User: The target is a DUF4258 domain-containing protein from Ureaplasma.

Target sequence: MSYYYKSKFRITDHALARFRERAASTDVNIKNLSDTFIIPIINERILGIRPLNSLNDNFHIYMDPKNKGYYFLVDKYTNTIISYTKRTNKNDFYHIKKVK

Starting binder: SRREVLRYFLEQLLEASRKASREDERRARAAADAFRSGSASDDEIFRRAQRVLDAMQLSLTDGEYVELVELARQVKDA

Folding the sequences together gives this model.
């Protein structure tokens, strides 16, 4: 081995499972791929796109260019993709209550 | 205070664990009990709770998981 693929982001098991489930609607091959093959696909989808900010500014939002209405939620502090979900009026650019 | 954020994190973790496995719920409850009794340091309790969150993450809705990840970050930063 002389070269490893470098991921821009860490990805949680939660996000991987949700991507496998929800992106298969527009690419049936994704459902059966191992995590090793899915991670480069995710990185390729977010490569070169400009993220949006969540309402509480703790997350970047990357709209999936290949699955309309779905987005990756990225924790800005850990550079970790934690969620892949469909945008709705209720969860649009999610925010989390701060504990004071 | 960090203790108050940790307390809230533990409460939300335990609540979310009720739909997870019995083992995950038991571990979440044990962490909450240790916090109340003072039987372990806050750092050790936080590490235990983070492991429970990781173990049960697939059982959670998107909203539940995102909220708990954010609370864990708040504990770490407090």
């Amino acid at each position: 081995m002389s070269y490893y693929y470098k991921s821009k982001f860490r990805i949680t098991d939660h996000a991987l499972a949700r991507f496998r489930e929800r992106a298969a609607s527009t690419d049936v091959n994704i459902k059966n791929l191992s995590d090793t093959f899915i991670i480069p696909i995710i990185n390729e989808r977010i490569l070169g796109i400009r993220p949006l900010n969540s309402l509480n500014d703790n997350f970047h939002i990357y709209m999936d260019p290949k699955n309309k209405g779905y987005y990756f939620l990225v924790d800005k502090y850990t550079n970790t993709i934690i969620s892949y979900t469909k945008r709705t009026n209720k969860n649009d650019f999610y925010h989390i209550k701060k504990v004071k | 205070s960090r203790r108050e954020v940790l307390r809230y994190f533990l409460e939300q973790l335990l609540e979310a664990s009720r739909k997870a496995s019995r083992e995950d719920e038991r571990r979440a409850r044990a962490a909450a009990d240790a916090f109340r009794s003072g039987s372990a340091s806050d750092d050790e309790i936080f590490r235990r709770a983070q492991r429970v969150l990781d173990a049960m993450q697939l059982s959670l809705t998107d909203g539940e998981y995102v909220e708990l990840v954010e609370l864990a970050r708040q504990v770490k930063d407090a």

All structures and binding changes here are computed predictions, unconfirmed by measurement.

What happens when the binder takes the swaps G63P and E70D?

Model: Both sit in helix 4, where G63 grazes target Y94, and E70 hydrogen-bonds to target N58 and rests against I96. The mutant is about as good a predicted binder as the starting design, which remains the parent. The shorter D70 keeps both partners and adds target F59, so either acid seems to fit. P63 still only brushes Y94. Elsewhere, binder D62 gains a hydrogen bond to target S83, and binder R73 meets target N58.

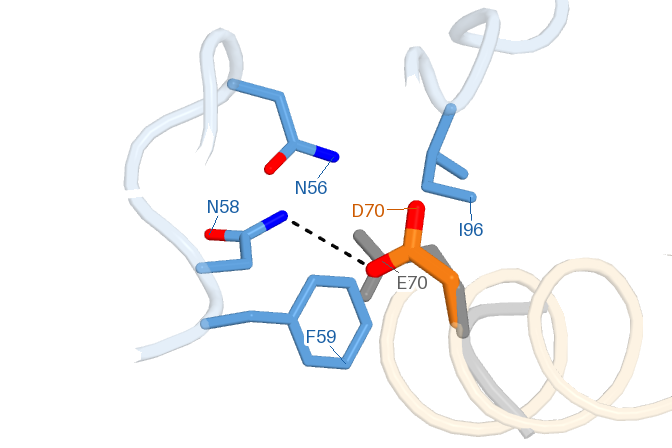
E70D beside target N56, N58, F59 and I96, with the old side chain gray, the new one orange and target residues blue. In every panel, a dashed line is a polar contact in that particular model; the text counts only contacts that most of the models share.

User: What about E4R, R36E and I45V?

Model: E4 in helix 1 skims target K100, while R36 in helix 2 and I45 in helix 3 have no lasting target contact. Predicted binding is essentially unchanged, and the parent stays. The new residues are just as detached, which may be why two charge reversals matter so little.

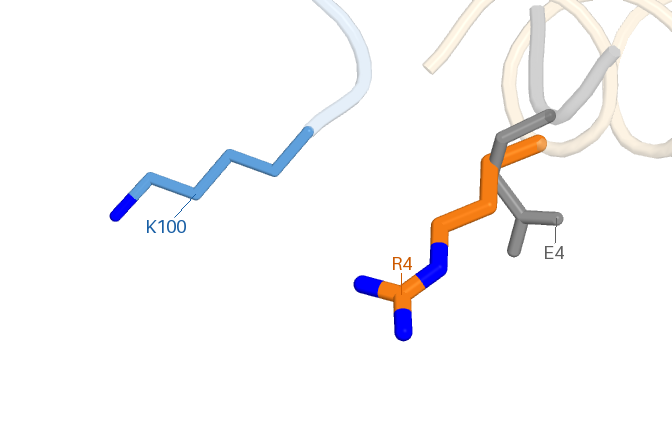
E4R near target K100.

User: How do G63R and A72K fare?

Model: In helix 4, G63 lightly touches target Y94, and A72 has no regular partner on the target. This mutant is a better predicted binder and becomes the parent. R63 only grazes target F93, and K72 makes no sustained contact, so the contacts do not explain the gain. Replacing glycine might steady the helix, but neither swap is tested alone.

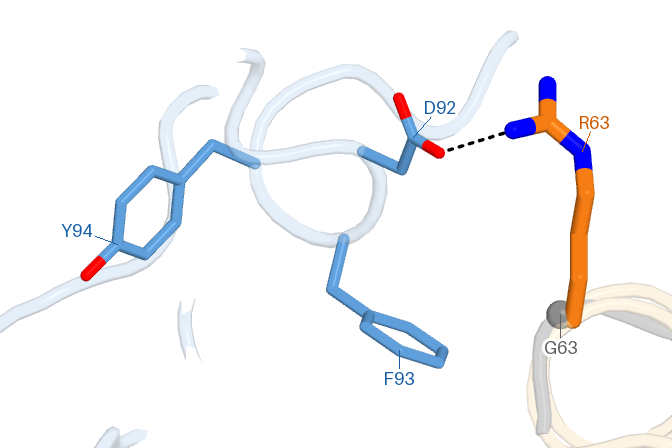
G63R with target D92, F93 and Y94.

User: What do R36E, A55G and L58T do?

Model: R36 in helix 2 and A55 in helix 3 lie off the interface, while L58, also in helix 3, leans on target D13. The result is a better predicted binder, so all three swaps join the parent. T58 keeps D13, adds target A17 and hydrogen-bonds through its backbone to target R18. Meanwhile, R18 loses its backbone bond from binder L60 and its salt bridge with binder D62. E36 and G55 remain unengaged. A small polar residue may suit this charged patch better than leucine, though the gain belongs to the set.

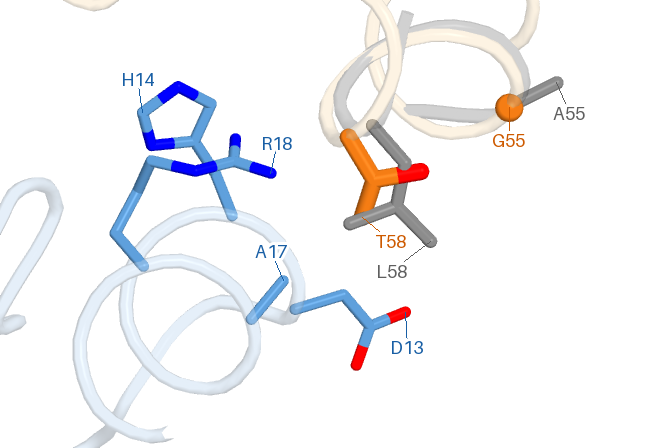
L58T and A55G with target D13, H14, A17 and R18.

User: And Y8L, T58D and Q74E?

Model: Y8 in helix 1 lies against target V99, and T58 engages target D13, A17 and R18. Q74 in helix 4 touches target K98 and hydrogen-bonds to the V99 backbone. This is a far poorer predicted binder, and the parent stands. The mutant cannot be placed reliably on the target, so its contacts are unknown. Binder D58 might repel target D13, while losing the aromatic ring and the amide could loosen the hold on V99.

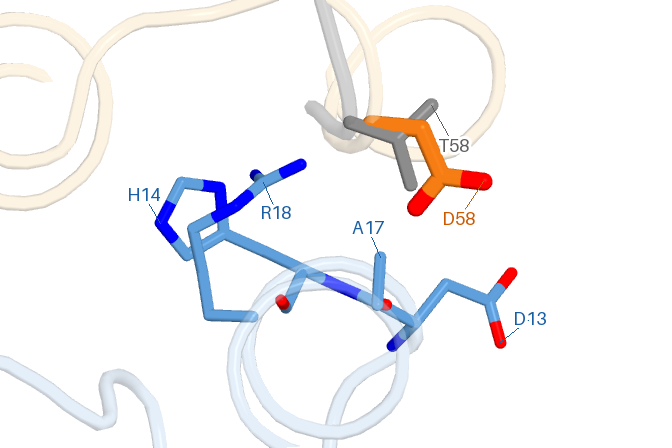
T58D with target D13, H14, A17 and R18.

User: What comes of V69S, E70A and R73P?

Model: Along helix 4, V69 contacts target I82, E70 bonds to target N58 and touches F59 and I96, and R73 lies against target Y77. The swaps give a much poorer predicted binder and are dropped. No dependable bound arrangement emerges. Plausibly, serine weakens a hydrophobic contact, alanine removes a hydrogen bond, and proline distorts the helix that presents them.

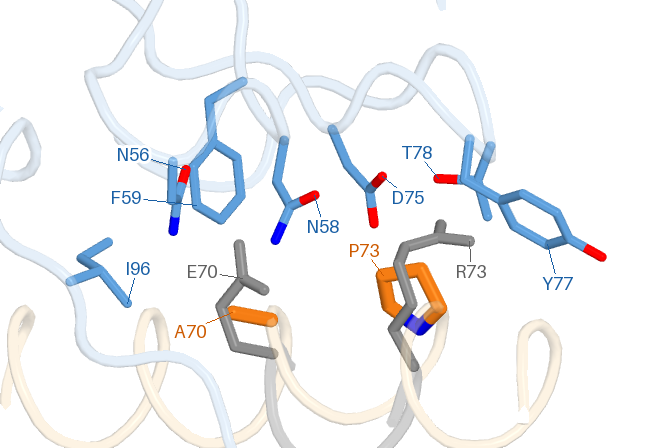
E70A and R73P with target residues including N58, F59, Y77 and I96.

User: How about Q57H, L60Q and E67L?

Model: Q57 in helix 3 nestles against target D13 and H14 and hydrogen-bonds to their backbone. L60, in the following loop, bonds to H14 through its own backbone, and E67 in helix 4 touches target I96. The mutant is a far poorer predicted binder, leaving the parent in place. Its position on the target is uncertain. Histidine may fail to reproduce glutamine's reach and bonding geometry, though the other swaps could contribute.

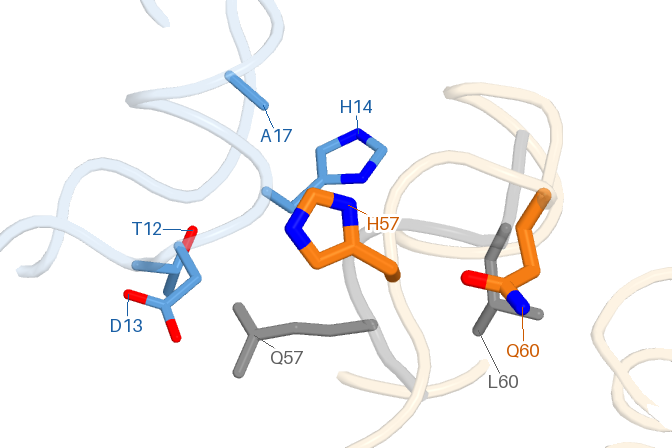
Q57H and L60Q with target T12, D13, H14 and A17.

User: What if the swaps are Q57L and R73N?

Model: Q57 bonds to the backbone of target D13 and H14, and R73 rests on target Y77. The pair makes a much poorer predicted binder and is not kept. N73 still meets Y77 and L57 still meets D13, but leucine's side chain cannot form hydrogen bonds, a likely cost. The surroundings shift too. Binder L60 moves its backbone bond from target H14 to R18, binder D62 bonds to H14, and binder D54 gains a salt bridge with target R10. Binder T58 and V66 lose touch with target D13 and Y94, respectively.

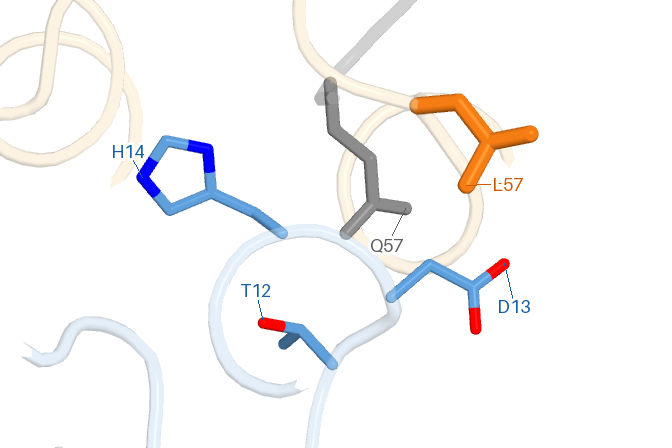
Q57L with target T12, D13 and H14.

User: What follows from L60I, Y65T and E70D?

Model: L60's backbone bonds to target H14, Y65 in helix 4 sits against target H14 and I82, and E70 engages target N58, F59 and I96. This mutant is a far poorer predicted binder, so the parent carries on. There is no trustworthy model of its complex. Since E70D is tolerated in the first mutant, suspicion falls on the lost ring at 65 or on isoleucine's branching close to the loop backbone.

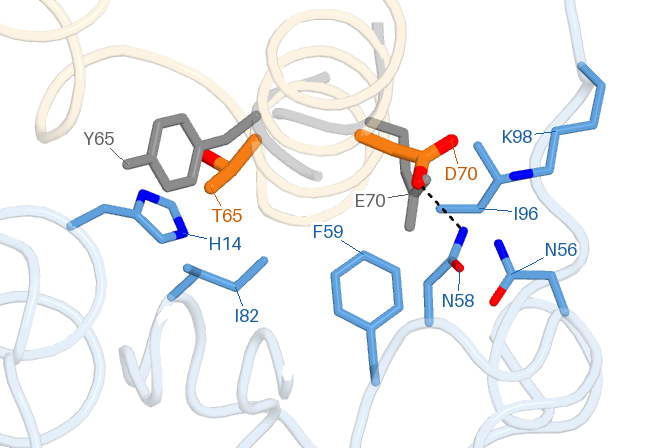
E70D and Y65T with target residues including H14, N58, F59, I82 and I96.

User: And R29Q, Q50V and S59L?

Model: R29 is in helix 2, Q50 and S59 are in helix 3, and none consistently reaches the target. The mutant is neither a better nor a poorer predicted binder, and the parent is retained. The replacements also stay off the interface, which probably explains the tolerance.

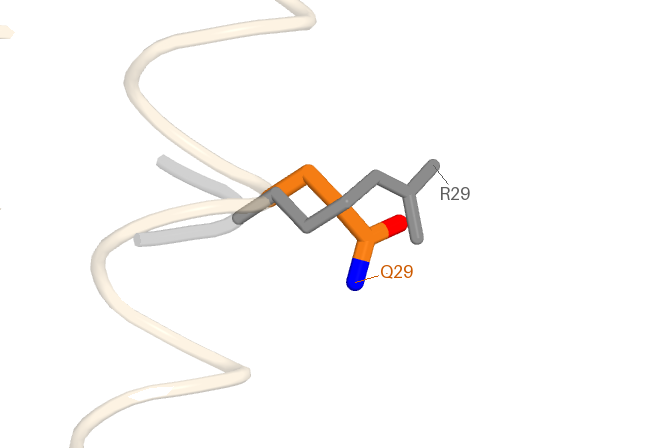
R29Q, with no target residue close enough to draw.

User: What is the effect of L60M, E70P and R73A?

Model: L60 supplies a backbone bond to target H14, E70 bonds to target N58 beside F59 and I96, and R73 contacts target Y77. A much poorer predicted binder results, and the swaps are discarded. M60 only brushes target H14 and R18, P70 keeps just I96, and A73 has no stable partner. These losses probably add up, and proline may also bend helix 4.

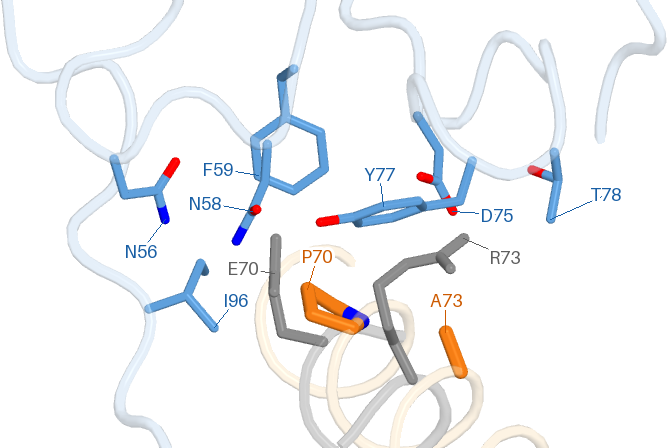
E70P and R73A with target residues including N58, F59, Y77 and I96.

User: How does a mutant with Y8P and L60R do?

Model: Y8 contacts target V99, and L60 holds target H14 through its backbone. It is a far poorer predicted binder than the parent, which stays. With no reliable placement, the cause is open. Proline could disrupt helix 1 as well as removing the ring, and arginine could be unwelcome near the positive charge of target R18.

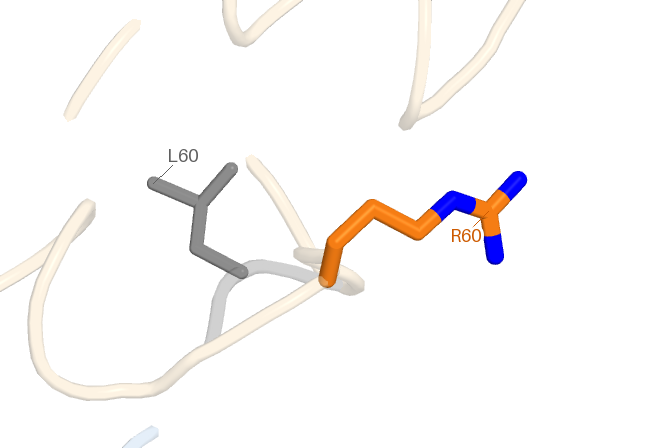
L60R laid onto the parent's pose, with no target residue close enough to draw.

User: What about D62I and Y65R?

Model: D62, early in helix 4, forms a salt bridge with target R22 and hydrogen bonds with S83 and T85. Y65 lies against target H14 and I82. This too is a much poorer predicted binder, and the parent is unchanged. How it would dock is unresolved. Isoleucine cannot make aspartate's polar interactions, and arginine brings charge toward hydrophobic I82, so either swap could be responsible.

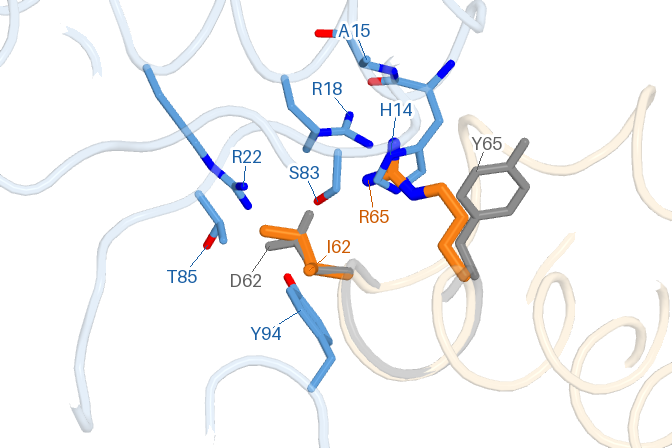
D62I and Y65R laid onto the parent's pose, with target residues including H14, R22, S83 and T85.

User: Where do E4V, V69A and R73M lead?

Model: E4 grazes target K100, V69 touches target I82, and R73 leans on target Y77. They lead to a far poorer predicted binder and are left behind. No convincing complex is modelled. Alanine may be too short to reach I82, and methionine lacks the flat, charged group with which arginine can engage an aromatic ring.

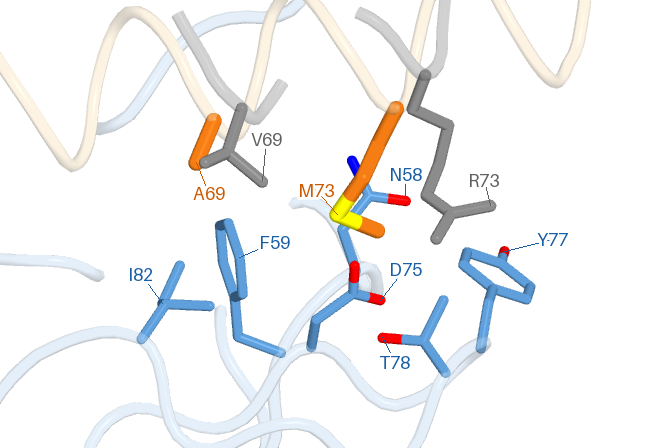
R73M and V69A with target residues including D75, Y77 and I82.

User: And T58W with D62H?

Model: T58 sits by target D13, A17 and R18, while D62 links target R22, S83 and T85. The mutant is a much poorer predicted binder, so the parent holds. Its contacts cannot be read with confidence. Tryptophan may crowd a site that accepts leucine or threonine, and histidine gives up the negative charge that pairs with R22.

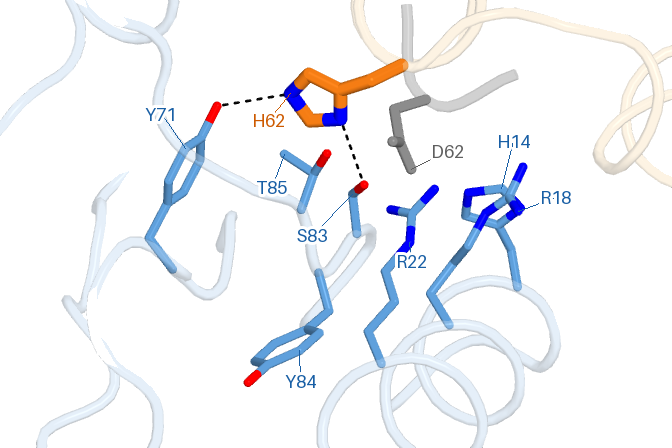
D62H with target residues including R18, R22, S83 and T85.

User: What happens with Y65F, E67M and E70D?

Model: Y65 touches target H14 and I82, E67 touches target I96, and E70 engages target N58, F59 and I96. The mutant is a comparable predicted binder and does not replace the parent. F65 keeps both partners and adds target T12, suggesting that the ring matters more than the hydroxyl. M67 only skims I96, while D70 retains the N58 hydrogen bond and the I96 contact.

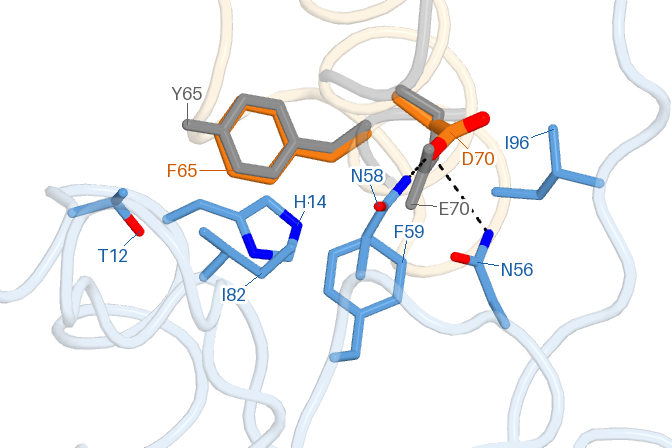
E70D and Y65F with target residues including T12, H14, N58, I82 and I96.

User: How do T61N, Y65D and L71I turn out?

Model: T61 in the loop brushes target H14, Y65 rests on target H14 and I82, and L71 in helix 4 grazes target V99. Together they yield a far poorer predicted binder and are not adopted. The mutant finds no well-defined position on the target. Y65D is the likeliest cause, since it trades a broad ring for a small charged group beside I82, but it is not isolated.

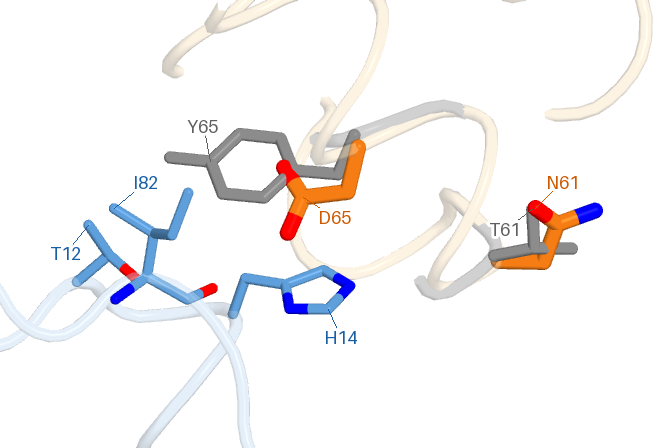
Y65D and T61N laid onto the parent's pose, with target T12, H14 and I82.

User: What about E4R, Q50I and V52T?

Model: E4 lightly touches target K100, and Q50 and V52 in helix 3 have no persistent target contact. This mutant is a better predicted binder and becomes the parent. R4 still only skims K100, and I50 and T52 stay off the interface, so the contacts offer no explanation. E4R also appears in an earlier mutant with no net change, which cautions against crediting it alone.

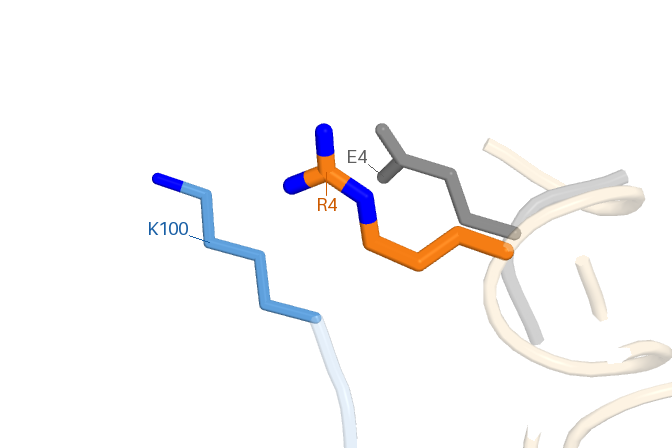
E4R beside target K100.

User: Which design comes out best overall?

Model: That latest parent, which is a far better predicted binder than the start. It carries E4R, R36E, Q50I, V52T, A55G, L58T, G63R and A72K, and its interface is modelled with confidence.

Final binder: SRRRVLRYFLEQLLEASRKASREDERRARAAADAFESGSASDDEIFRRAIRTLDGMQTSLTDREYVELVELKRQVKDA

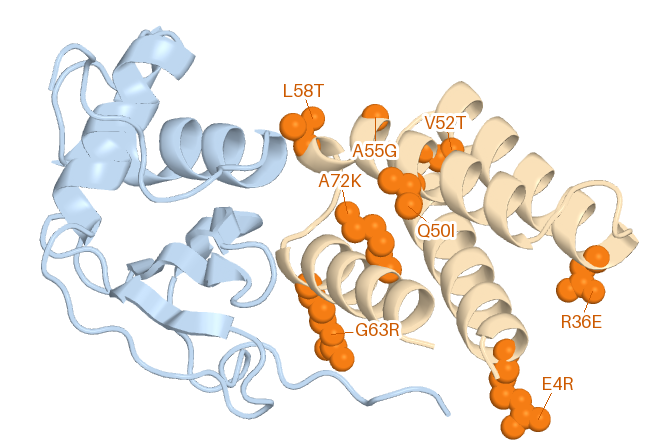
The whole final complex, with the target pale blue, the binder pale orange and side chains that differ from the start as orange spheres.

User: What does this target want from a binder?

Model: The predictions favor keeping the target-facing side of helix 4 intact. That means an acid at binder position 62 for target R22, S83 and T85, and tyrosine or phenylalanine at 65 against target T12, H14 and I82. Hydrophobic binder V66 and V69 together cover target F59, L73 and I82, although V66 is never varied. Either acid at 70 bonds to target N58, and arginine at 73 lies on target Y77.

On one flank, the predictions favor glutamine at 57 for the backbone of target D13 and H14, threonine at 58, and leucine at 60, whose backbone reaches H14. On the other, binder Y8 and Q74 hold the target's tail around V99.

They disfavor mutants with proline at 8, 70 or 73, a nonaromatic residue at 65, a smaller one at 69, or replacements at 57, 60 or 62. Because the swaps come in groups, these preferences are inferences. Predicted binding improves where the main contacts are preserved and the changes fall at the rim of the interface or away from it.